Side-chain replacements in a minibinder against ribosomal protein bS6

The starting design was a 71-residue minibinder modelled against small ribosomal subunit protein bS6 from Synergistota. Its N-terminal strand paired with a target strand, and its first helix lay across the adjoining sheet and a loop. All structures here were computed, and every verdict on binding is a prediction from the modelled interface, not a measurement.

Target sequence: MRPYELVTILTADLEDPRSAAEELAEVLKSQGAEVEKVDLWGKRRLAYPISKKTEGVYVLYNFKQKPSMIKEMERVLRLKPQVMRHLVVARDEK

Starting binder: SNIEFVSVFEDKKALVNMLIPYLGSLFKNGRYRAARTALEFVRDNGMSRLYLAYTGGMSEEDYKVLREVLQ

In silico complex, binder last:
Amino acid sequence: MRPYELVTILTADLEDPRSAAEELAEVLKSQGAEVEKVDLWGKRRLAYPISKKTEGVYVLYNFKQKPSMIKEMERVLRLKPQVMRHLVVARDEK
Amino acid sequence: SNIEFVSVFEDKKALVNMLIPYLGSLFKNGRYRAARTALEFVRDNGMSRLYLAYTGGMSEEDYKVLREVLQ
């Protein structure tokens, strides 16, 4: 298990961004992740539009997971229509 | 602690959208080694405008840390 951070941009037209963020956390847990924090940064203007959208809801996740599972997590995230973009960052444990 | 970027991007614009608030968070939380790594990643991936725009708005303390990375 290695510590990771996941940055996501969710679509801004969601009725309940908090619920969408928590649903995604449950997806991570279902893949064996230990989710330590769900940090809803909120709606922000995008530097560049994504599919004509000019805003997005940013969420940061802190979690631990097996490195071998990260590729599958990214695959699942790419299939979620509410997830416009994601960024996975590994942390050093020191 | 430091960081390592795992995701692969074909589109620099997608990466910029995510890096701006992430860098802000790193500096806000005093994660300067991680911020250095992220800025090196920005530089190494040809995002020169993001690199310069970000450094132009920095506090003097954060800029000193950044300057060591940037040069």
């Amino acid at each position: 298990m290695r510590p990771y951070e996941l940055v996501t941009i969710l679509t801004a037209d969601l009725e309940d961004p908090r619920s969408a963020a928590e649903e995604l956390a449950e997806v991570l847990k279902s893949q064996g992740a230990e989710v330590e924090k769900v940090d809803l940064w909120g709606k922000r203007r995008l530097a560049y539009p994504i599919s004509k959208k000019t805003e997005g809801v940013y969420v940061l996740y802190n979690f631990k997971q097996k490195p071998s599972m990260i590729k599958e997590m990214e695959r699942v995230l790419r299939l979620k229509p509410q997830v416009m973009r994601h960024l996975v960052v590994a942390r050093d444990e020191k | 602690s430091n960081i390592e970027f795992v995701s692969v991007f074909e589109d620099k614009k997608a990466l910029v959208n995510m890096l701006i608030p992430y860098l802000g968070s790193l500096f806000k939380n005093g994660r300067y080694r991680a911020a250095r790594t992220a800025l090196e990643f920005v530089r190494d991936n040809g995002m020169s405008r993001l690199y310069l725009a970000y450094t132009g708005g920095m506090s003097e303390e954060d800029y000193k840390v950044l300057r060591e990375v940037l040069q």

Binder Asn2, Glu4, Val6 and Ser7 made backbone hydrogen bonds along the target from Asp92 to Val88. Binder Phe5, Met18 and Tyr22 covered a hydrophobic patch formed by target Val7, Ile9, Leu87 and Val89, while binder Asn17 met the loop around target Tyr48. Each mutant was made from and compared with the template, meaning the best design so far.

1. V6I with M18I left predicted binding about the same, so the template stayed. Binder Ile6 kept its backbone bond to target Val88 and added contacts with Tyr4 and Val89, while binder Ile18 retained methionine's partners and also reached target Val7. Isoleucine appeared to fit both sites, but the extra contacts brought no clear gain.

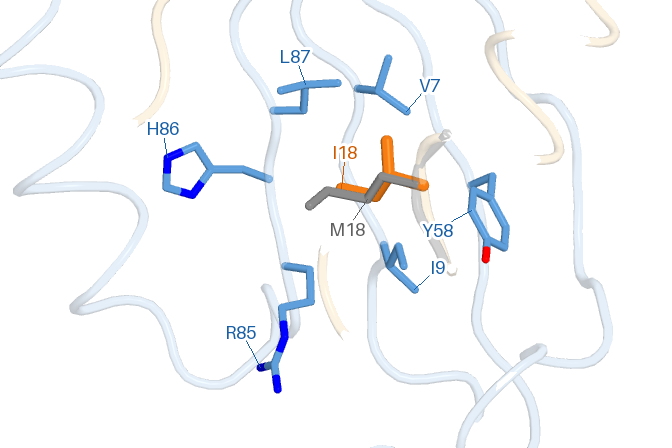
M18I beside target Val7, Ile9 and Leu87, with the old side chain gray, the new one orange and target residues blue. Each close-up shows one of several predicted models, with close polar atoms joined by dashes; the description keeps to bonds found in a majority of the models.

2. A14E tied with the template by the score and was not kept. Binder Ala14 had rested against target Arg85, and glutamate added a salt bridge to it. The cost of taking both charges partly out of water may have offset their attraction.

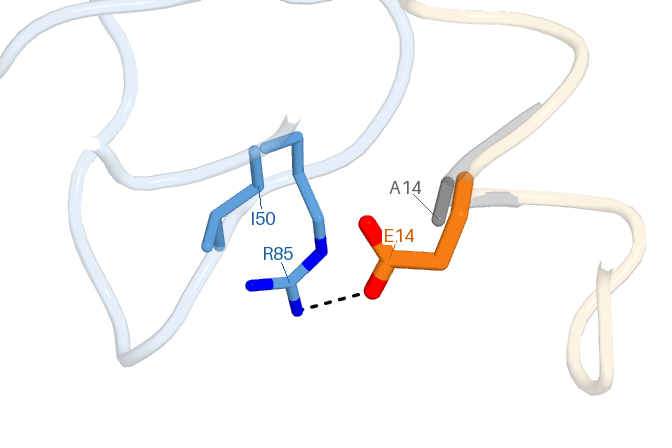
A14E with target Ile50 and Arg85.

3. The V6L and V16T mutant was predicted to bind worse and was dropped. Both positions kept their partners, and binder Leu6 added target Tyr4. Elsewhere, binder Glu4 lost its salt bridge to target Arg2, Ser7 its backbone pairing with target Val88, and Ala14 its contact with target Arg85. This suggested a shift in seating, which either replacement could have caused.

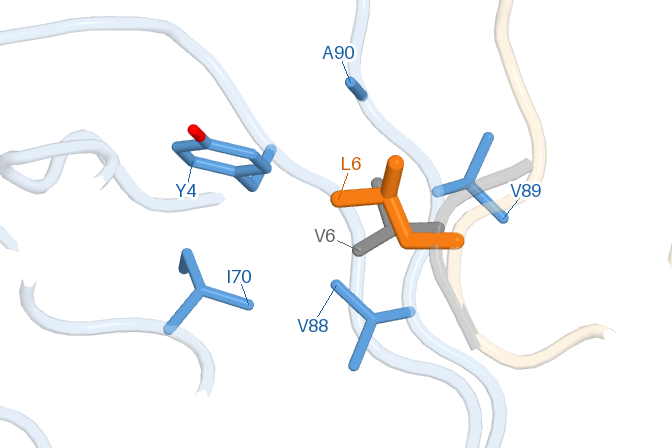
V6L among target Tyr4, Val88 and Ala90.

4. N2E with Y22H underperformed severely in silico and was discarded. In the template, binder Asn2 paired with the backbone of target Asp92, and binder Tyr22 hydrogen-bonded to target Glu5 while covering Val7 and Val89. The mutant could not be placed reliably, so its contacts were unknown. The shorter, more polar histidine may have been unable to do both of tyrosine's jobs.

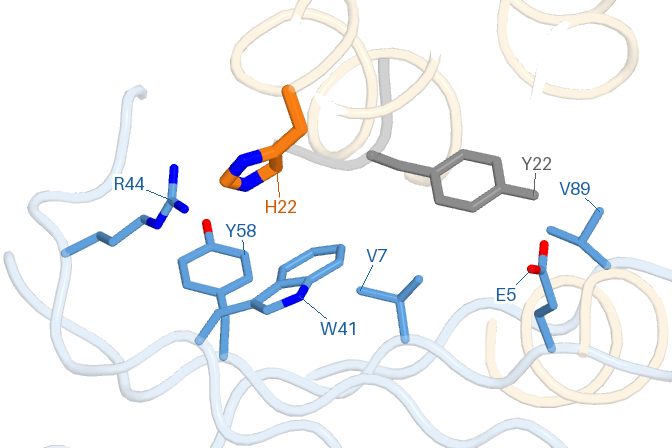
Y22H laid onto the template's pose, near target Glu5, Val7 and Val89.

5. K13W made no appreciable difference to predicted affinity and was left out. Tryptophan lay against target Tyr48 as lysine had, and the larger ring found no additional partner.

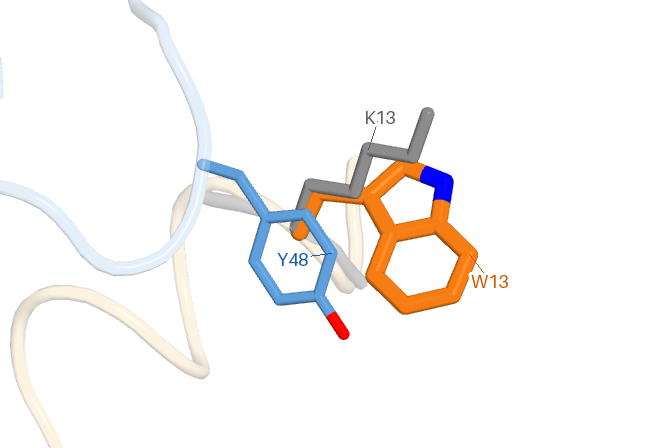
K13W next to target Tyr48.

6. With S1Q, predicted binding was essentially unchanged, and the template stood. Binder Ser1 had hydrogen-bonded to the backbone of target Asp92, whereas glutamine made no lasting contact. Binder Asn17 picked up packing against target Tyr48. A bond at a flexible chain end was probably worth little.

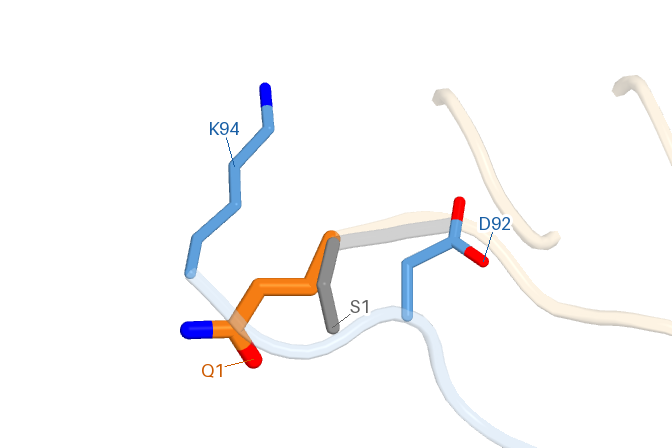
S1Q with target Asp92 and Lys94.

7. R31G was expected to reduce affinity and was rejected. Binder Arg31 had formed a salt bridge with target Glu5, despite lying near the positive target Arg91. Glycine lost that link, and a new contact between binder Met18 and target Thr8 did not compensate. The bridge seemingly outweighed the repulsion, though glycine may also have loosened the binder loop.

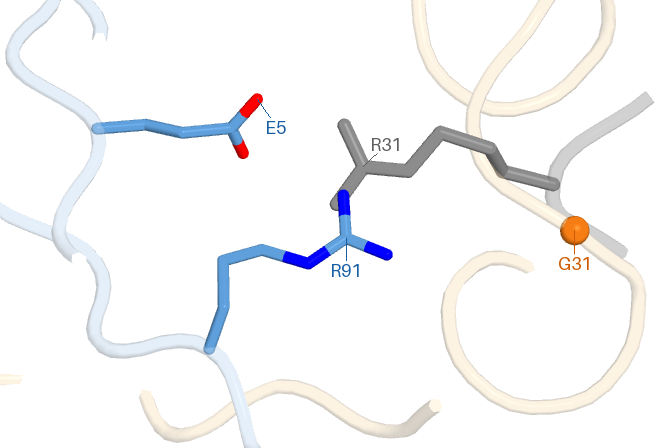
R31G with target Glu5 and Arg91.

8. Predicted binding was weaker for N2H with N17I, and neither was kept. Binder His2 preserved the backbone bond to target Asp92. Binder Ile17 touched target Tyr48 and Ile50 but gave up asparagine's hydrogen bonds to the backbone of Ala47 and Tyr48, which a hydrocarbon side chain cannot make. That loss was the likelier cause, although the replacements were not separated.

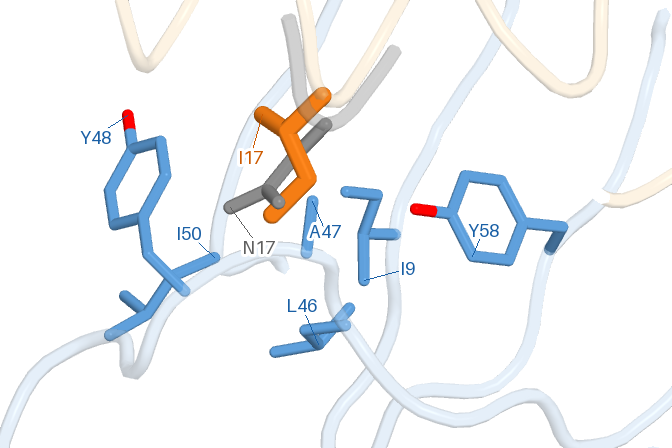
N17I beside target Leu46, Ala47, Tyr48 and Ile50.

9. F5W was inferior by the score and was set aside. Both rings sat on target Leu87 and Val89, so the contacts did not explain the difference. The bulkier indole may have fitted less comfortably beside the paired strands.

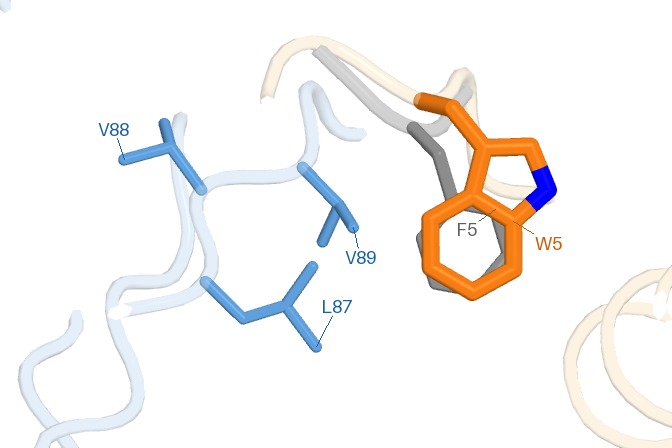
F5W with target Leu87, Val88 and Val89.

10. Combining N17V and Y22I gave far weaker predicted binding, so the template remained. Binder Val17 touched the target loop without asparagine's hydrogen bonds to it. Binder Ile22 contacted target Val7 and Leu87 but lost Val89 and the bond to Glu5. Removing polar anchors at two points on the helix plausibly explained the drop, in unknown shares.

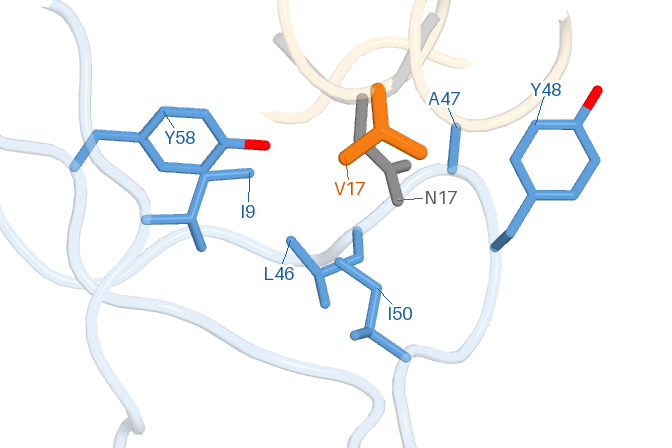
N17V near target Leu46, Ala47, Tyr48 and Tyr58.

11. L15W was predicted to bind better and became the template. Leu15, in the binder's first helix, had only grazed target Leu87, whereas tryptophan packed against it. Binder Leu50 also gained packing and a backbone hydrogen bond with target Tyr48, and binder Asn17 shifted its packing from target Leu46 to Tyr48. The larger ring probably filled spare room over the hydrophobic patch, and the changes at the loop may have contributed.

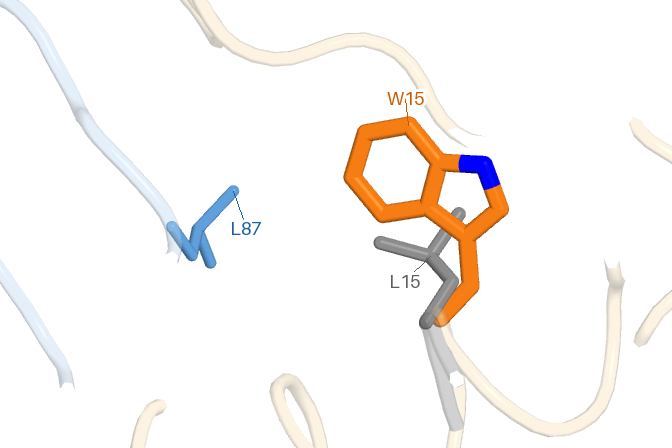
L15W beside target Leu87.

12. I3M with Y22I was far inferior to the new template by the score and was dropped. Binder Met3 stayed on target Val89, but binder Ile22 kept only target Val7, losing Glu5 and Val89. A second large decline involving Y22I pointed toward the tyrosine, though it was never replaced alone.

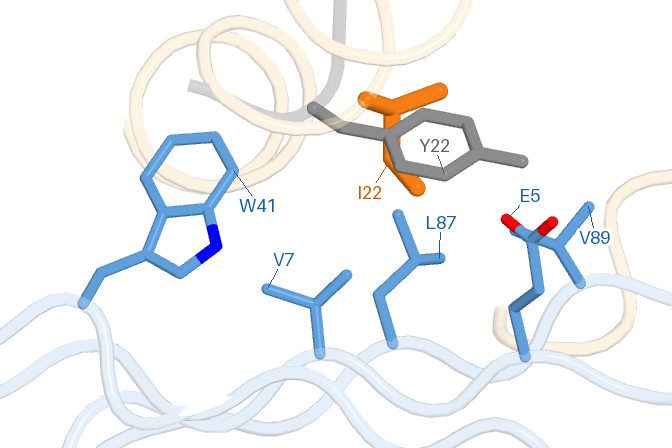
Y22I with target Glu5, Val7 and Val89.

13. S1N with S7V was expected to reduce affinity sharply and was not retained. Binder Asn1 merely brushed target Asp92 and Lys94. Binder Ser7 had hydrogen-bonded to target Glu74 and Val88 and touched Leu87, while valine held none of these, and binder Phe9 and Leu50 lost their contacts too. Since position 1 had tolerated glutamine, swapping the small hydroxyl side chain at 7 for a branched hydrophobe was the likelier problem.

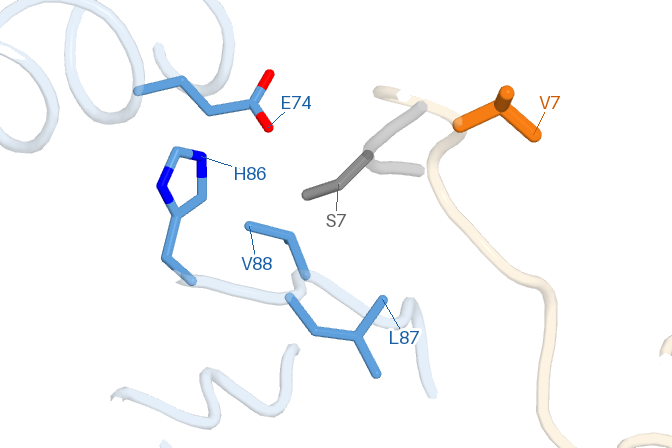
S7V near target Glu74, Leu87 and Val88.

14. The F5T mutant was predicted to bind much worse and was rejected. Phenylalanine had covered target Leu87 and Val89, but threonine only skimmed Val88 and Val89. Together with F5W, this suggested a site that needed substantial hydrophobic bulk of a particular shape.

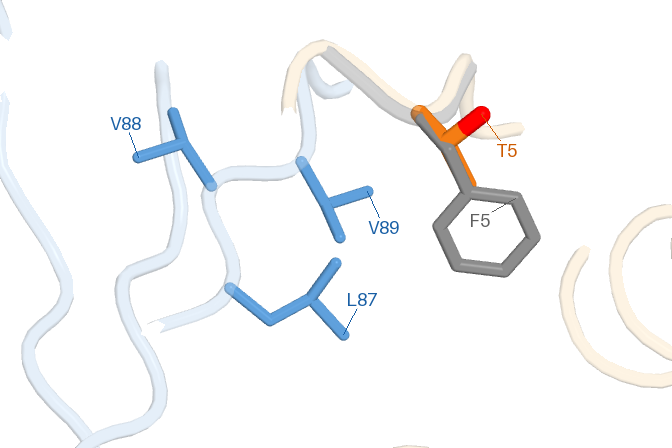
F5T alongside target Leu87, Val88 and Val89.

15. I20L with Y54H outperformed the template in silico, and both were carried forward. Binder position 20 had only marginal contact with target Ala47 before and after. In the binder's third helix, Tyr54 had touched target Ala47, and histidine kept that contact while adding packing and a hydrogen bond to Tyr48. The compact polar ring probably suited this loop, though a contribution from Leu20 could not be excluded.

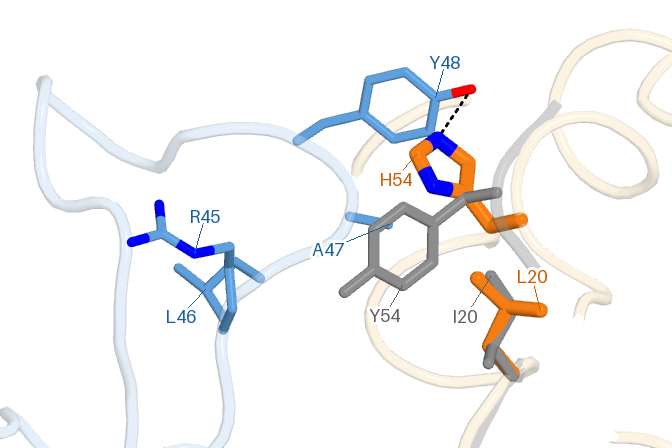
Y54H and I20L with target Leu46, Ala47 and Tyr48.

16. F9D came out level with the updated template by the score and was not adopted. Aspartate gave up phenylalanine's packing on target Leu87 and scarcely reached Arg85, and binder Met18 lost target Val7. A new salt bridge from binder Asp11 to target Arg85 may have balanced those losses.

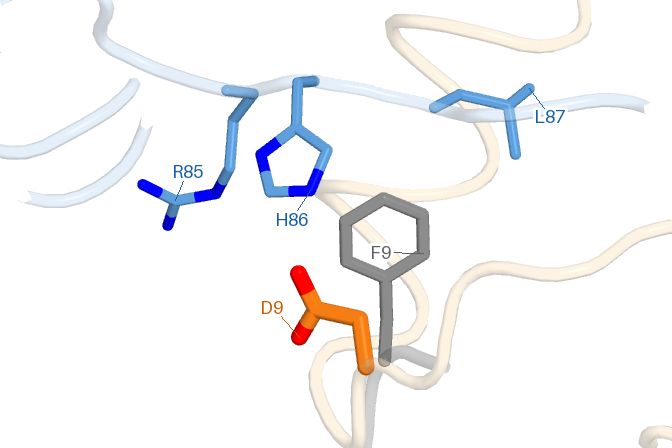
F9D near target Arg85, His86 and Leu87.

17. Predicted affinity held steady with N2E, and the template was retained. Binder Glu2 kept the backbone bond to target Asp92 and added a salt bridge to Arg91, without evident benefit. This implicated Y22H in the large decline of mutant 4, although the template had changed since then.

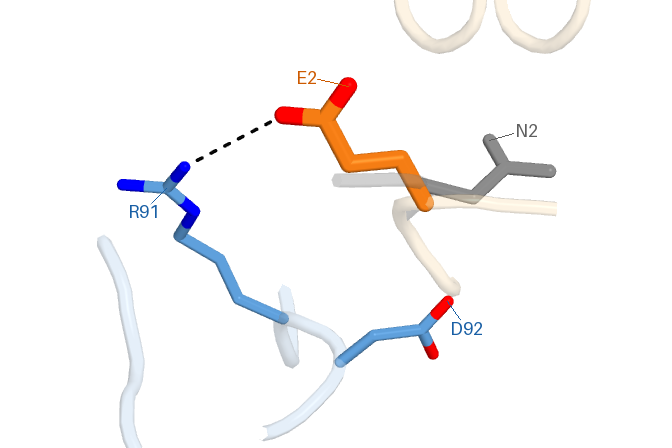
N2E beside target Arg91 and Asp92.

The best design overall was mutant 15, carrying L15W, I20L and Y54H. It had a confidently modelled interface and was predicted to bind far better than the start.

Final binder: SNIEFVSVFEDKKAWVNMLLPYLGSLFKNGRYRAARTALEFVRDNGMSRLYLAHTGGMSEEDYKVLREVLQ

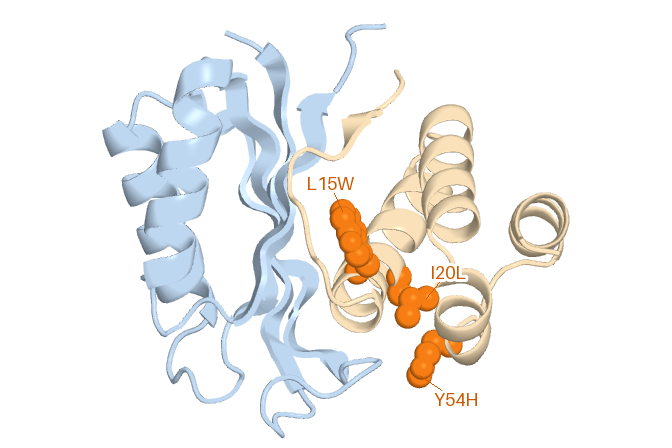
The final complex, with the target pale blue, the binder pale orange and the side chains from L15W, I20L and Y54H as orange spheres.

The predictions favored a binder that paired its backbone with target Val88 through Asp92 and covered the patch around Leu87 and Val89. On the binder, that meant phenylalanine at 5, tryptophan at 15 and a hydrophobe such as methionine at 18. They also favored polar anchors around the patch: binder Ser7 to target Glu74 and Val88, binder Tyr22 and Arg31 to target Glu5, and binder Asn17 and His54 to the target's Tyr48 loop. Apart from Arg31, the evidence for those anchors came from paired replacements.

The predictions argued against aliphatic side chains at binder positions 7, 17 and 22, histidine at 22, glycine at 31, threonine or tryptophan at 5, and V6L combined with V16T. Positions 1, 2, 9, 13 and 14 tolerated the single replacements tried, and extra salt bridges to target Arg85 or Arg91 gave no net predicted gain.